# Shaping a minibinder for an Agromyces histidine kinase

The target is a histidine kinase from Agromyces sp. Soil535, or possibly one domain of it.

Target sequence: MTERARSERRVLIVDDQPLFRAVARSVVSLLDGWEVVAESDSGEAAIVAAQRLRPDTVVMDINLPGISGIDATRQILAALPEARVVLVSTYAPDDLPADALSSGARGYLRKEEMTPRALHDAVFASA

Starting binder: SELKKLLKKFIKEVLKFLKAVFRNSDKYDKDEEKFLEKMEEVMDYIEEYKKNGGDIDDEDVDDDYVEKVEKKLKTQKEALEEVKKYKASQ

Backbone model:
């Protein structure tokens, strides 16, 4: 069991909307070897959860109450540089804030286009 | 593998349901009916697998894979019930 779990992705979901957290939980659970280890409803809570649980994967909404998902991504990656963050939002790719691209995130997904394949590909995209 | 084909059909219907929810489509109740039908087909297979002591001739299916599929279905059922709940409250 422990040896099989070593290839498992441990996912933190960050979004202030319960609907999207439930959608993301559904999508992650469809990926073999992936597990949601926590959910947070703010960037500040996400930083605390990431430090405590050390997820290897973070699905991060850009638009959060308090600090933005972009700022939360920078802080998480400062503490967990090997973590892979995928930013999510309703923005079209052309409308992404410029600092989203410099946040250190591995990729970006529109919420409407969240599928298991799209999430997997975003997490493992080459820089 | 027959189990993997059934699971793919279930996943396809889940994704249709989620897409309908995002589009505010009135027909997501029908999409829910479809993924529940496919979930039942996967559960029926697993029940038969267990009745035969795991001795079903299906490539790449073993007790560990069946357990993973069971956990996946339980997680999906819970998550999709919440999706419907939160969507209905909007």

All structures and outcomes here come from comparing computer predictions, and none is measured.

## Contacts along the binder's first and third helices

What do L18I and F22P do in the binder's first helix, where Leu18 rests on target Val23 and Phe22 lies against target Phe20, Val23, Lys111 and Glu112?

Result: Predicted binding is much weaker, and the mutant has no reliable placement on the target. Proline lacks the backbone hydrogen that holds a helix together, so it may distort this stretch, though isoleucine could also contribute. The starting sequence remains the working design.

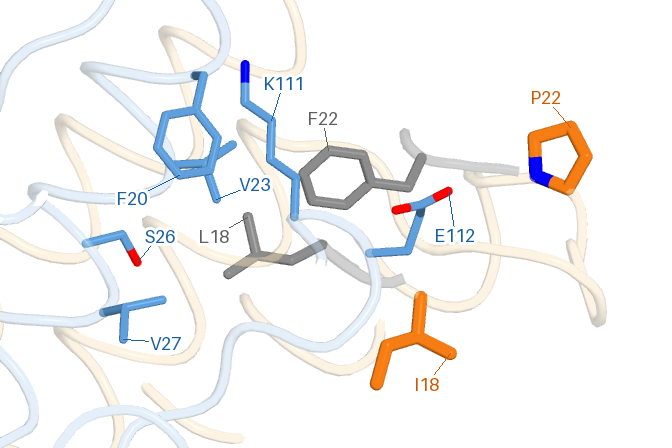
L18I and F22P are overlaid on the earlier pose near target Phe20, Val23, Lys111 and Glu112, with old side chains gray, new ones orange and target residues blue. Here and below, any dashes link polar atoms that lie close in one sampled model; a bond that most other predictions lack is treated as absent in the text.

How about V14T and D64W? Binder Val14 grazes target Ser26 and Leu30, while Asp64, on the binder's third helix, makes no consistent contact.

Result: The pair is predicted to destabilize the complex greatly, leaving its arrangement uncertain. Threonine may be too polar beside the target's leucine, or the bulky tryptophan may disturb the binder itself.

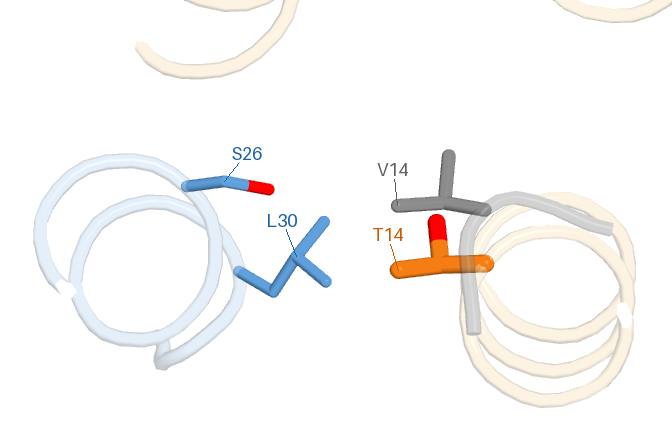
V14T is set on the earlier pose beside target Ser26 and Leu30.

What follows from L80E and Y86R, given that binder Leu80 brushes target Ser26 and binder Tyr86 covers target Pro18 and Leu19?

Result: This mutant is predicted to diminish binding sharply, and no trustworthy pose emerges. Both substitutions add charge, and arginine is probably a poor replacement for an aromatic ring on a nonpolar patch.

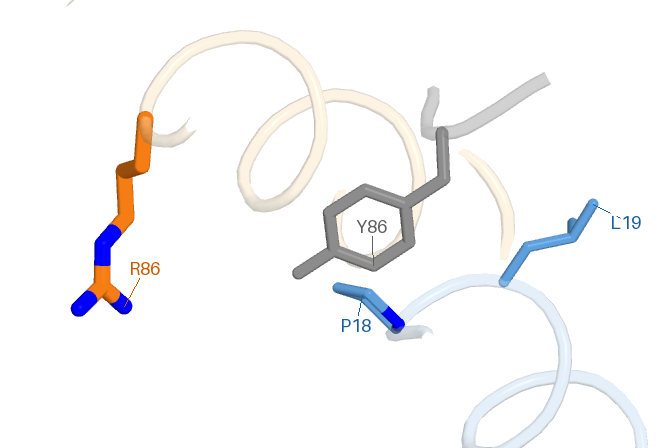
Y86R is overlaid on the earlier pose near target Pro18 and Leu19.

## Around target Leu30

What if L7F enlarges one binder side chain while I11A shrinks another a helical turn away? Binder Leu7 has no lasting contact, and binder Ile11 leans on target Leu30.

Result: Predicted binding is stronger, and both substitutions enter the working design. Binder Phe7, Ala11 and Leu15 all meet target Leu30, although binder Lys72 loses a hydrogen bond to the backbone of target Ser29. The small alanine may let the target's leucine settle among its larger neighbors, sheltered from water.

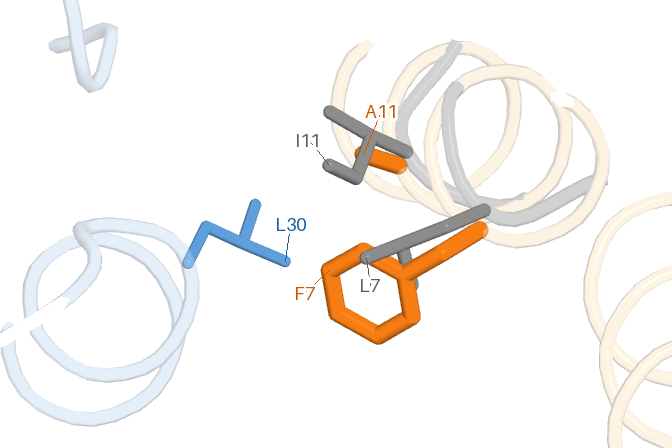
L7F and I11A are shown with target Leu30.

## The target helix from Leu19 to Leu30

How does the complex respond to A79V and V83T? Binder Ala79 sits against target Arg25 and Ser26, and binder Val83 against target Leu19, Ala22 and Val23.

Result: Predicted binding is far weaker, with no dependable bound structure. Valine may crowd a close approach between helices, while threonine brings a hydroxyl into nonpolar surroundings. Both also favor helices less than alanine does.

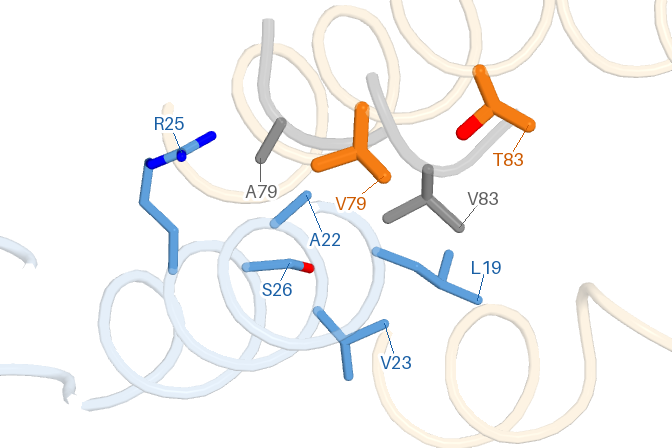
A79V and V83T are placed on the earlier pose by target Leu19, Ala22, Val23, Arg25 and Ser26.

What about F22L and V83I? These replace the binder's ring near target Phe20, Val23, Lys111 and Glu112, and lengthen its valine on target Leu19, Ala22 and Val23.

Result: Together they are predicted to boost binding, and both carry forward. Binder Leu22 retains target Val23 and Glu112, and binder Ile83 retains target Leu19 and Ala22. Binder Val14, Leu18 and Thr75 gain packing against target Leu30, Ser26 and Arg25, respectively, while binder Ala79 and Tyr86 give some up. Changing shape while staying hydrophobic may seat the helices better.

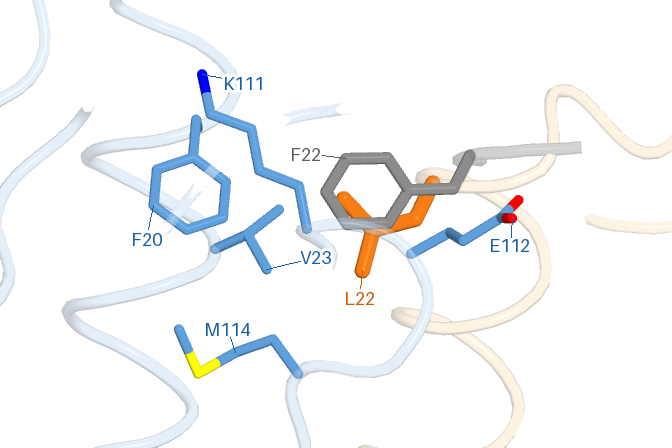
F22L appears among target Phe20, Val23, Lys111 and Glu112.

What happens with V21P and E82D, when binder Val21 touches target Leu19 and binder Glu82 forms a salt bridge with target Arg25?

Result: The substitutions are predicted to destabilize the complex severely, and the binder's position is unresolved. Proline could kink the first helix. Aspartate keeps the negative charge but, being one carbon shorter, may reach the arginine less easily.

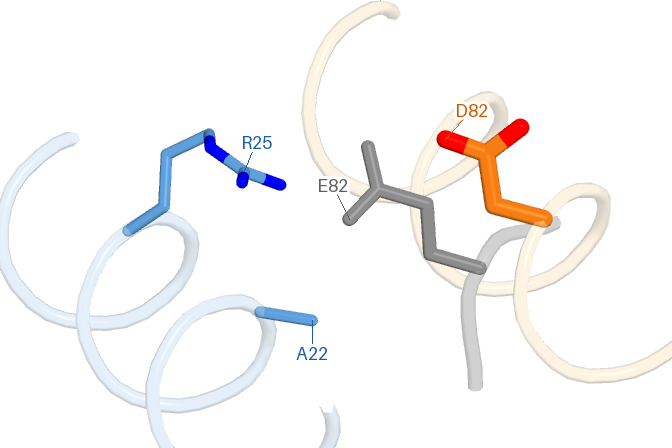
E82D is laid over the earlier pose near target Ala22 and Arg25.

Where do V14Y and L18M lead? In the working design, binder Val14 contacts target Leu30, and binder Leu18 spans target Val23 and Ser26.

Result: Predicted binding is much weaker. Binder Tyr14 trades target Leu30 for packing and a hydrogen bond with target Ser26, and binder Met18 keeps only target Val23. Binder Gln76 gains a hydrogen bond to target Ser29, but packing on target Glu112 and Arg25 is lost elsewhere. The large tyrosine may wedge the surfaces apart at a cost that new hydrogen bonds cannot repay.

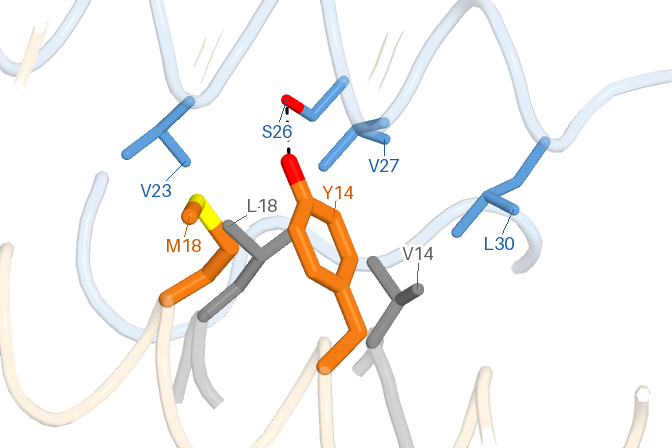
V14Y and L18M face target Val23, Ser26 and Leu30.

And L18S with K68Q? The first removes the binder's leucine from target Val23 and Ser26, and the second changes a third-helix lysine with no regular partner.

Result: Predicted binding is essentially unchanged, so the working design stays as it is. Binder Ser18 only skims those two target residues, and binder Gln68 finds no steady contact. The leucine's packing appears dispensable, unless the second substitution offsets its loss.

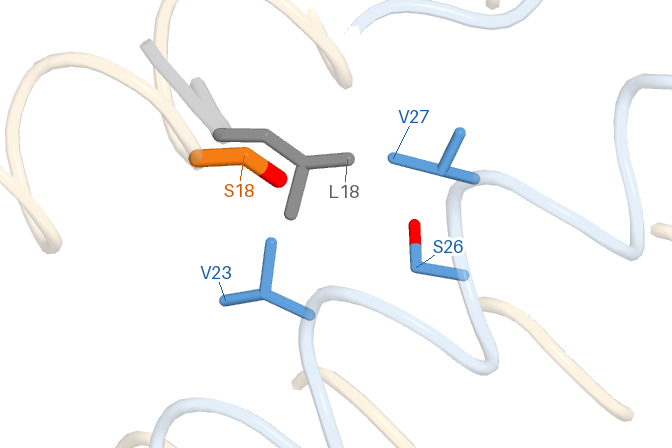
L18S is shown opposite target Val23, Ser26 and Val27.

What comes of R23M and I83A, where binder Arg23 just reaches target Glu112 and binder Ile83 presses on target Leu19 and Ala22?

Result: They are predicted to diminish binding greatly, with no convincing docked arrangement. Alanine probably leaves the hydrophobic patch underfilled, and losing a positive charge near the target's glutamate may add to the cost.

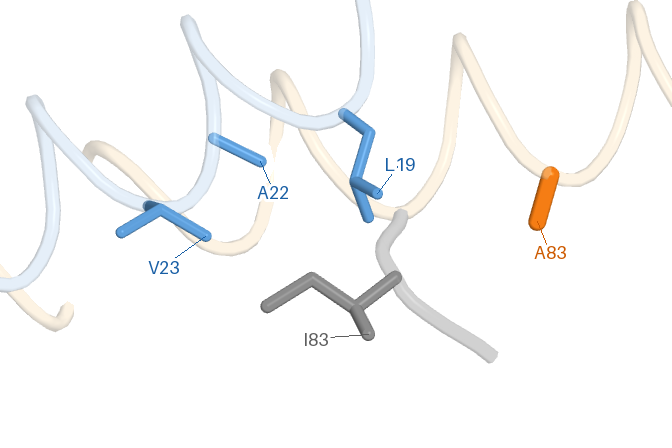
I83A is superimposed on the earlier pose with target Leu19, Ala22 and Val23.

## Target Arg25, Ser26 and Asp32

How do Q76E and E82V play out? Binder Gln76 hydrogen-bonds to both the side chain and backbone of target Ser26, and binder Glu82 pairs with target Arg25.

Result: Predicted binding is far weaker, and the pose is too uncertain to read. Valine cannot form a salt bridge, and charged glutamate cannot donate a side-chain hydrogen bond as glutamine does. Either loss could be responsible.

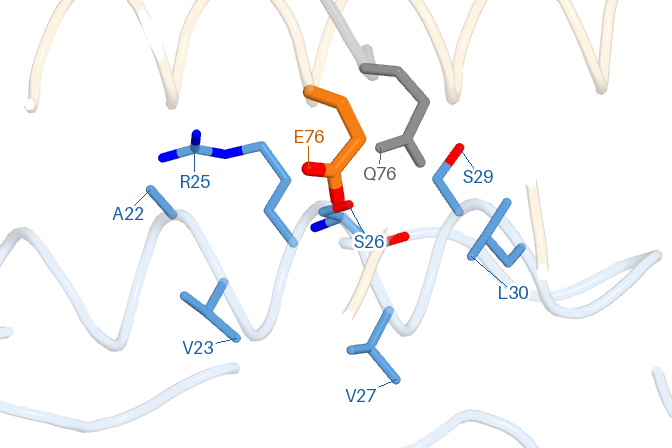
Q76E is set on the earlier pose near target Arg25, Ser26 and Ser29.

What if K72Y and Q76F put aromatic rings where binder Lys72 forms a salt bridge with target Asp32 and binder Gln76 bonds to target Ser26?

Result: The rings are predicted to destabilize the complex substantially. The binder shifts, with its Tyr72 grazing target Ser29 and its Phe76 making no sustained contact. Binder Val14, Leu18 and Ile83 also lose packing, which suggests that the polar contacts help align the helices or that the rings do not fit.

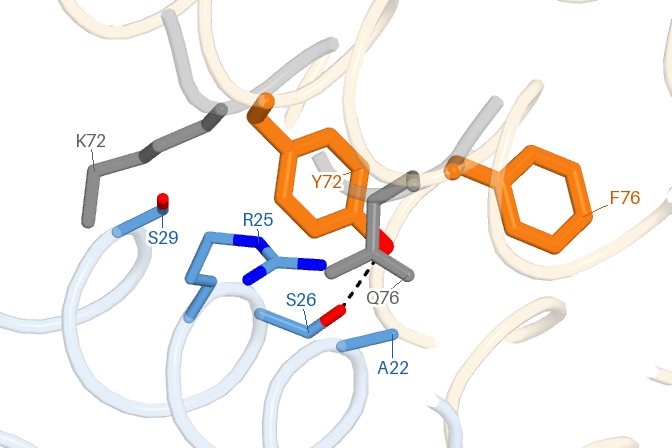
K72Y and Q76F appear near target Arg25, Ser26 and Ser29, with the old binder laid onto the new pose.

## From target Leu30 to the Glu112 loop

What is the effect of V14L and A79K? Binder Val14 rests on target Leu30, and binder Ala79 lightly touches target Ala22, Arg25 and Ser26.

Result: Much weaker binding is predicted, without a reliable pose. Both larger side chains may crowd the interface, and lysine would also bring positive charge close to the target's arginine.

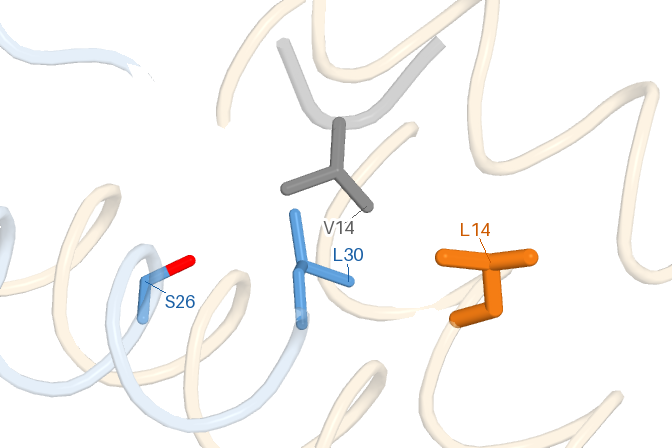
V14L is overlaid on the earlier pose beside target Ser26 and Leu30.

How does the design fare with A11E and L22A? At this stage binder Ala11 brushes target Leu30, while binder Leu22 lies on target Val23 and Glu112.

Result: This pair is predicted to diminish binding steeply. Binder Glu11 only skims target Leu30 and Pro116, and binder Ala22 hardly reaches target Lys111 and Glu112. Binder Val14 and Leu15 both lose their packing on target Leu30. A charge probably disrupts that hydrophobic cluster, while alanine seems too short to stand in for leucine.

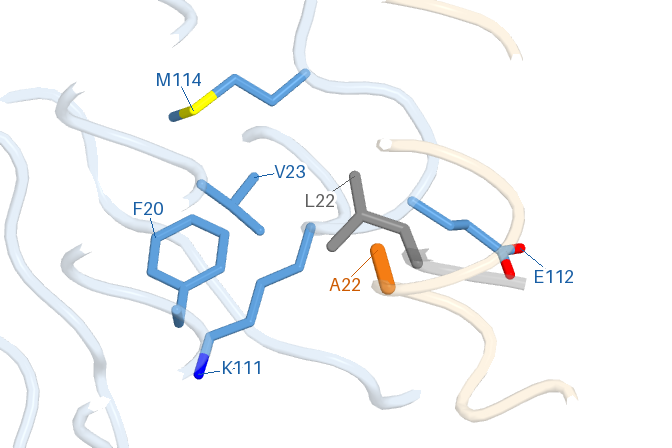
L22A is shown with target Val23, Lys111 and Glu112.

## Beside target Ser29 and Asp32

What do R23W and K68Y bring, given that binder Arg23 has only a glancing contact with target Glu112 and binder Lys68 has no steady one?

Result: Predicted binding is weaker. Binder Trp23 stays marginal, while binder Tyr68 hydrogen-bonds to target Asp32 and the backbone of target Gly33. Binder Lys72 turns to target Ser29 and the backbone of target Trp34, giving up its salt bridge, and binder Phe7 leaves target Leu30. Those losses plausibly outweigh the new bonds.

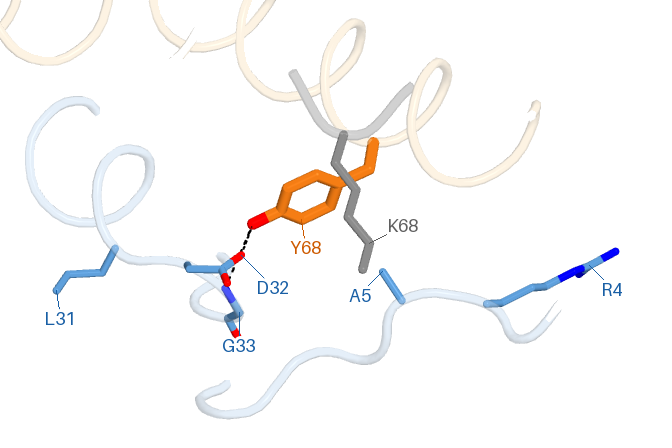
K68Y is drawn beside target Leu31, Asp32 and Gly33.

What about T75I and Q76N? Binder Thr75 lies against target Arg25 and Ser29, and binder Gln76 packs and hydrogen-bonds at target Ser26.

Result: The pair is predicted to stabilize the complex and joins the working design. Binder Ile75 rests on target Ser29, and binder Asn76 hydrogen-bonds to the side chains of target Ser26 and Ser29, dropping the backbone bond. Binder Ala79 now packs against target Ala22. The shorter amide may allow a closer fit, though its effect cannot be separated from the isoleucine's.

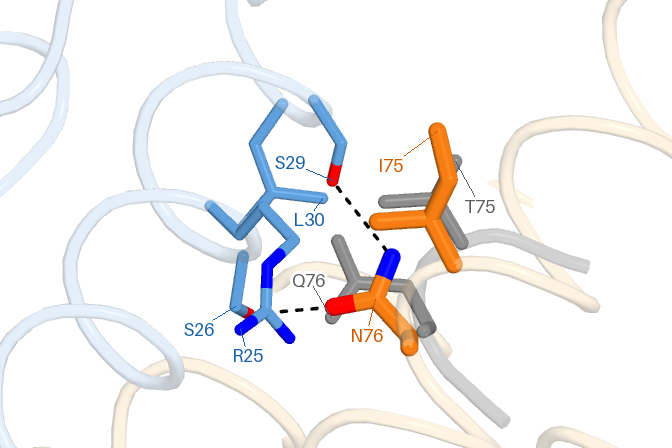
T75I and Q76N face target Arg25, Ser26, Ser29 and Leu30.

## The interface as a whole

The best design carries L7F, I11A, F22L, T75I, Q76N and V83I, and its predicted binding is much stronger than the starting binder's.

Final sequence: SELKKLFKKFAKEVLKFLKAVLRNSDKYDKDEEKFLEKMEEVMDYIEEYKKNGGDIDDEDVDDDYVEKVEKKLKINKEALEEIKKYKASQ

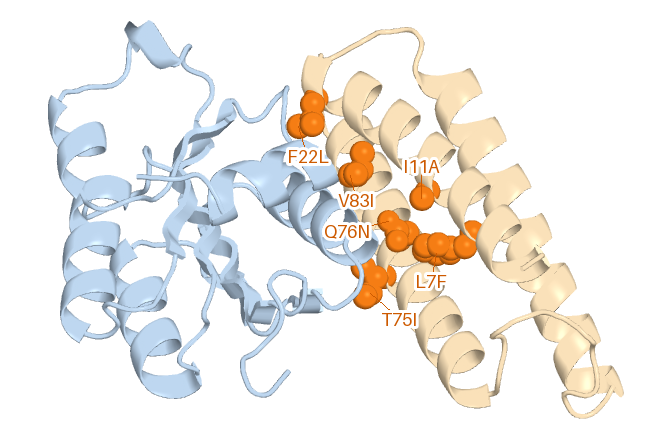
The final complex shows the target in pale blue and the binder in pale orange, with side chains that differ from the start as orange spheres.

The predictions favor two helices that cover the target's exposed hydrophobic residues. Binder Phe7, a small Ala11, Val14 and Leu15 surround target Leu30. Binder Val21, Ile83 and Tyr86 cover target Leu19, and a medium-sized Leu22 on the binder meets target Val23. Binder Leu18 contacts that valine too, but appears more forgiving.

The favored polar contacts come from the binder's third helix: a positive Lys72 for target Asp32, a short amide at Asn76 for target Ser26 and Ser29, and a negative Glu82 for target Arg25. Alongside them, binder Ile75 and a compact Ala79 supply packing.

The predictions disfavor mutants with proline in the first helix, charge on the hydrophobic patches, extra bulk at binder positions 14 and 79, alanine at 22 or 83, or a lost salt bridge, and added hydrogen bonds do not necessarily make up for lost packing. Because every mutant pairs two substitutions, each preference at a single position remains an inference.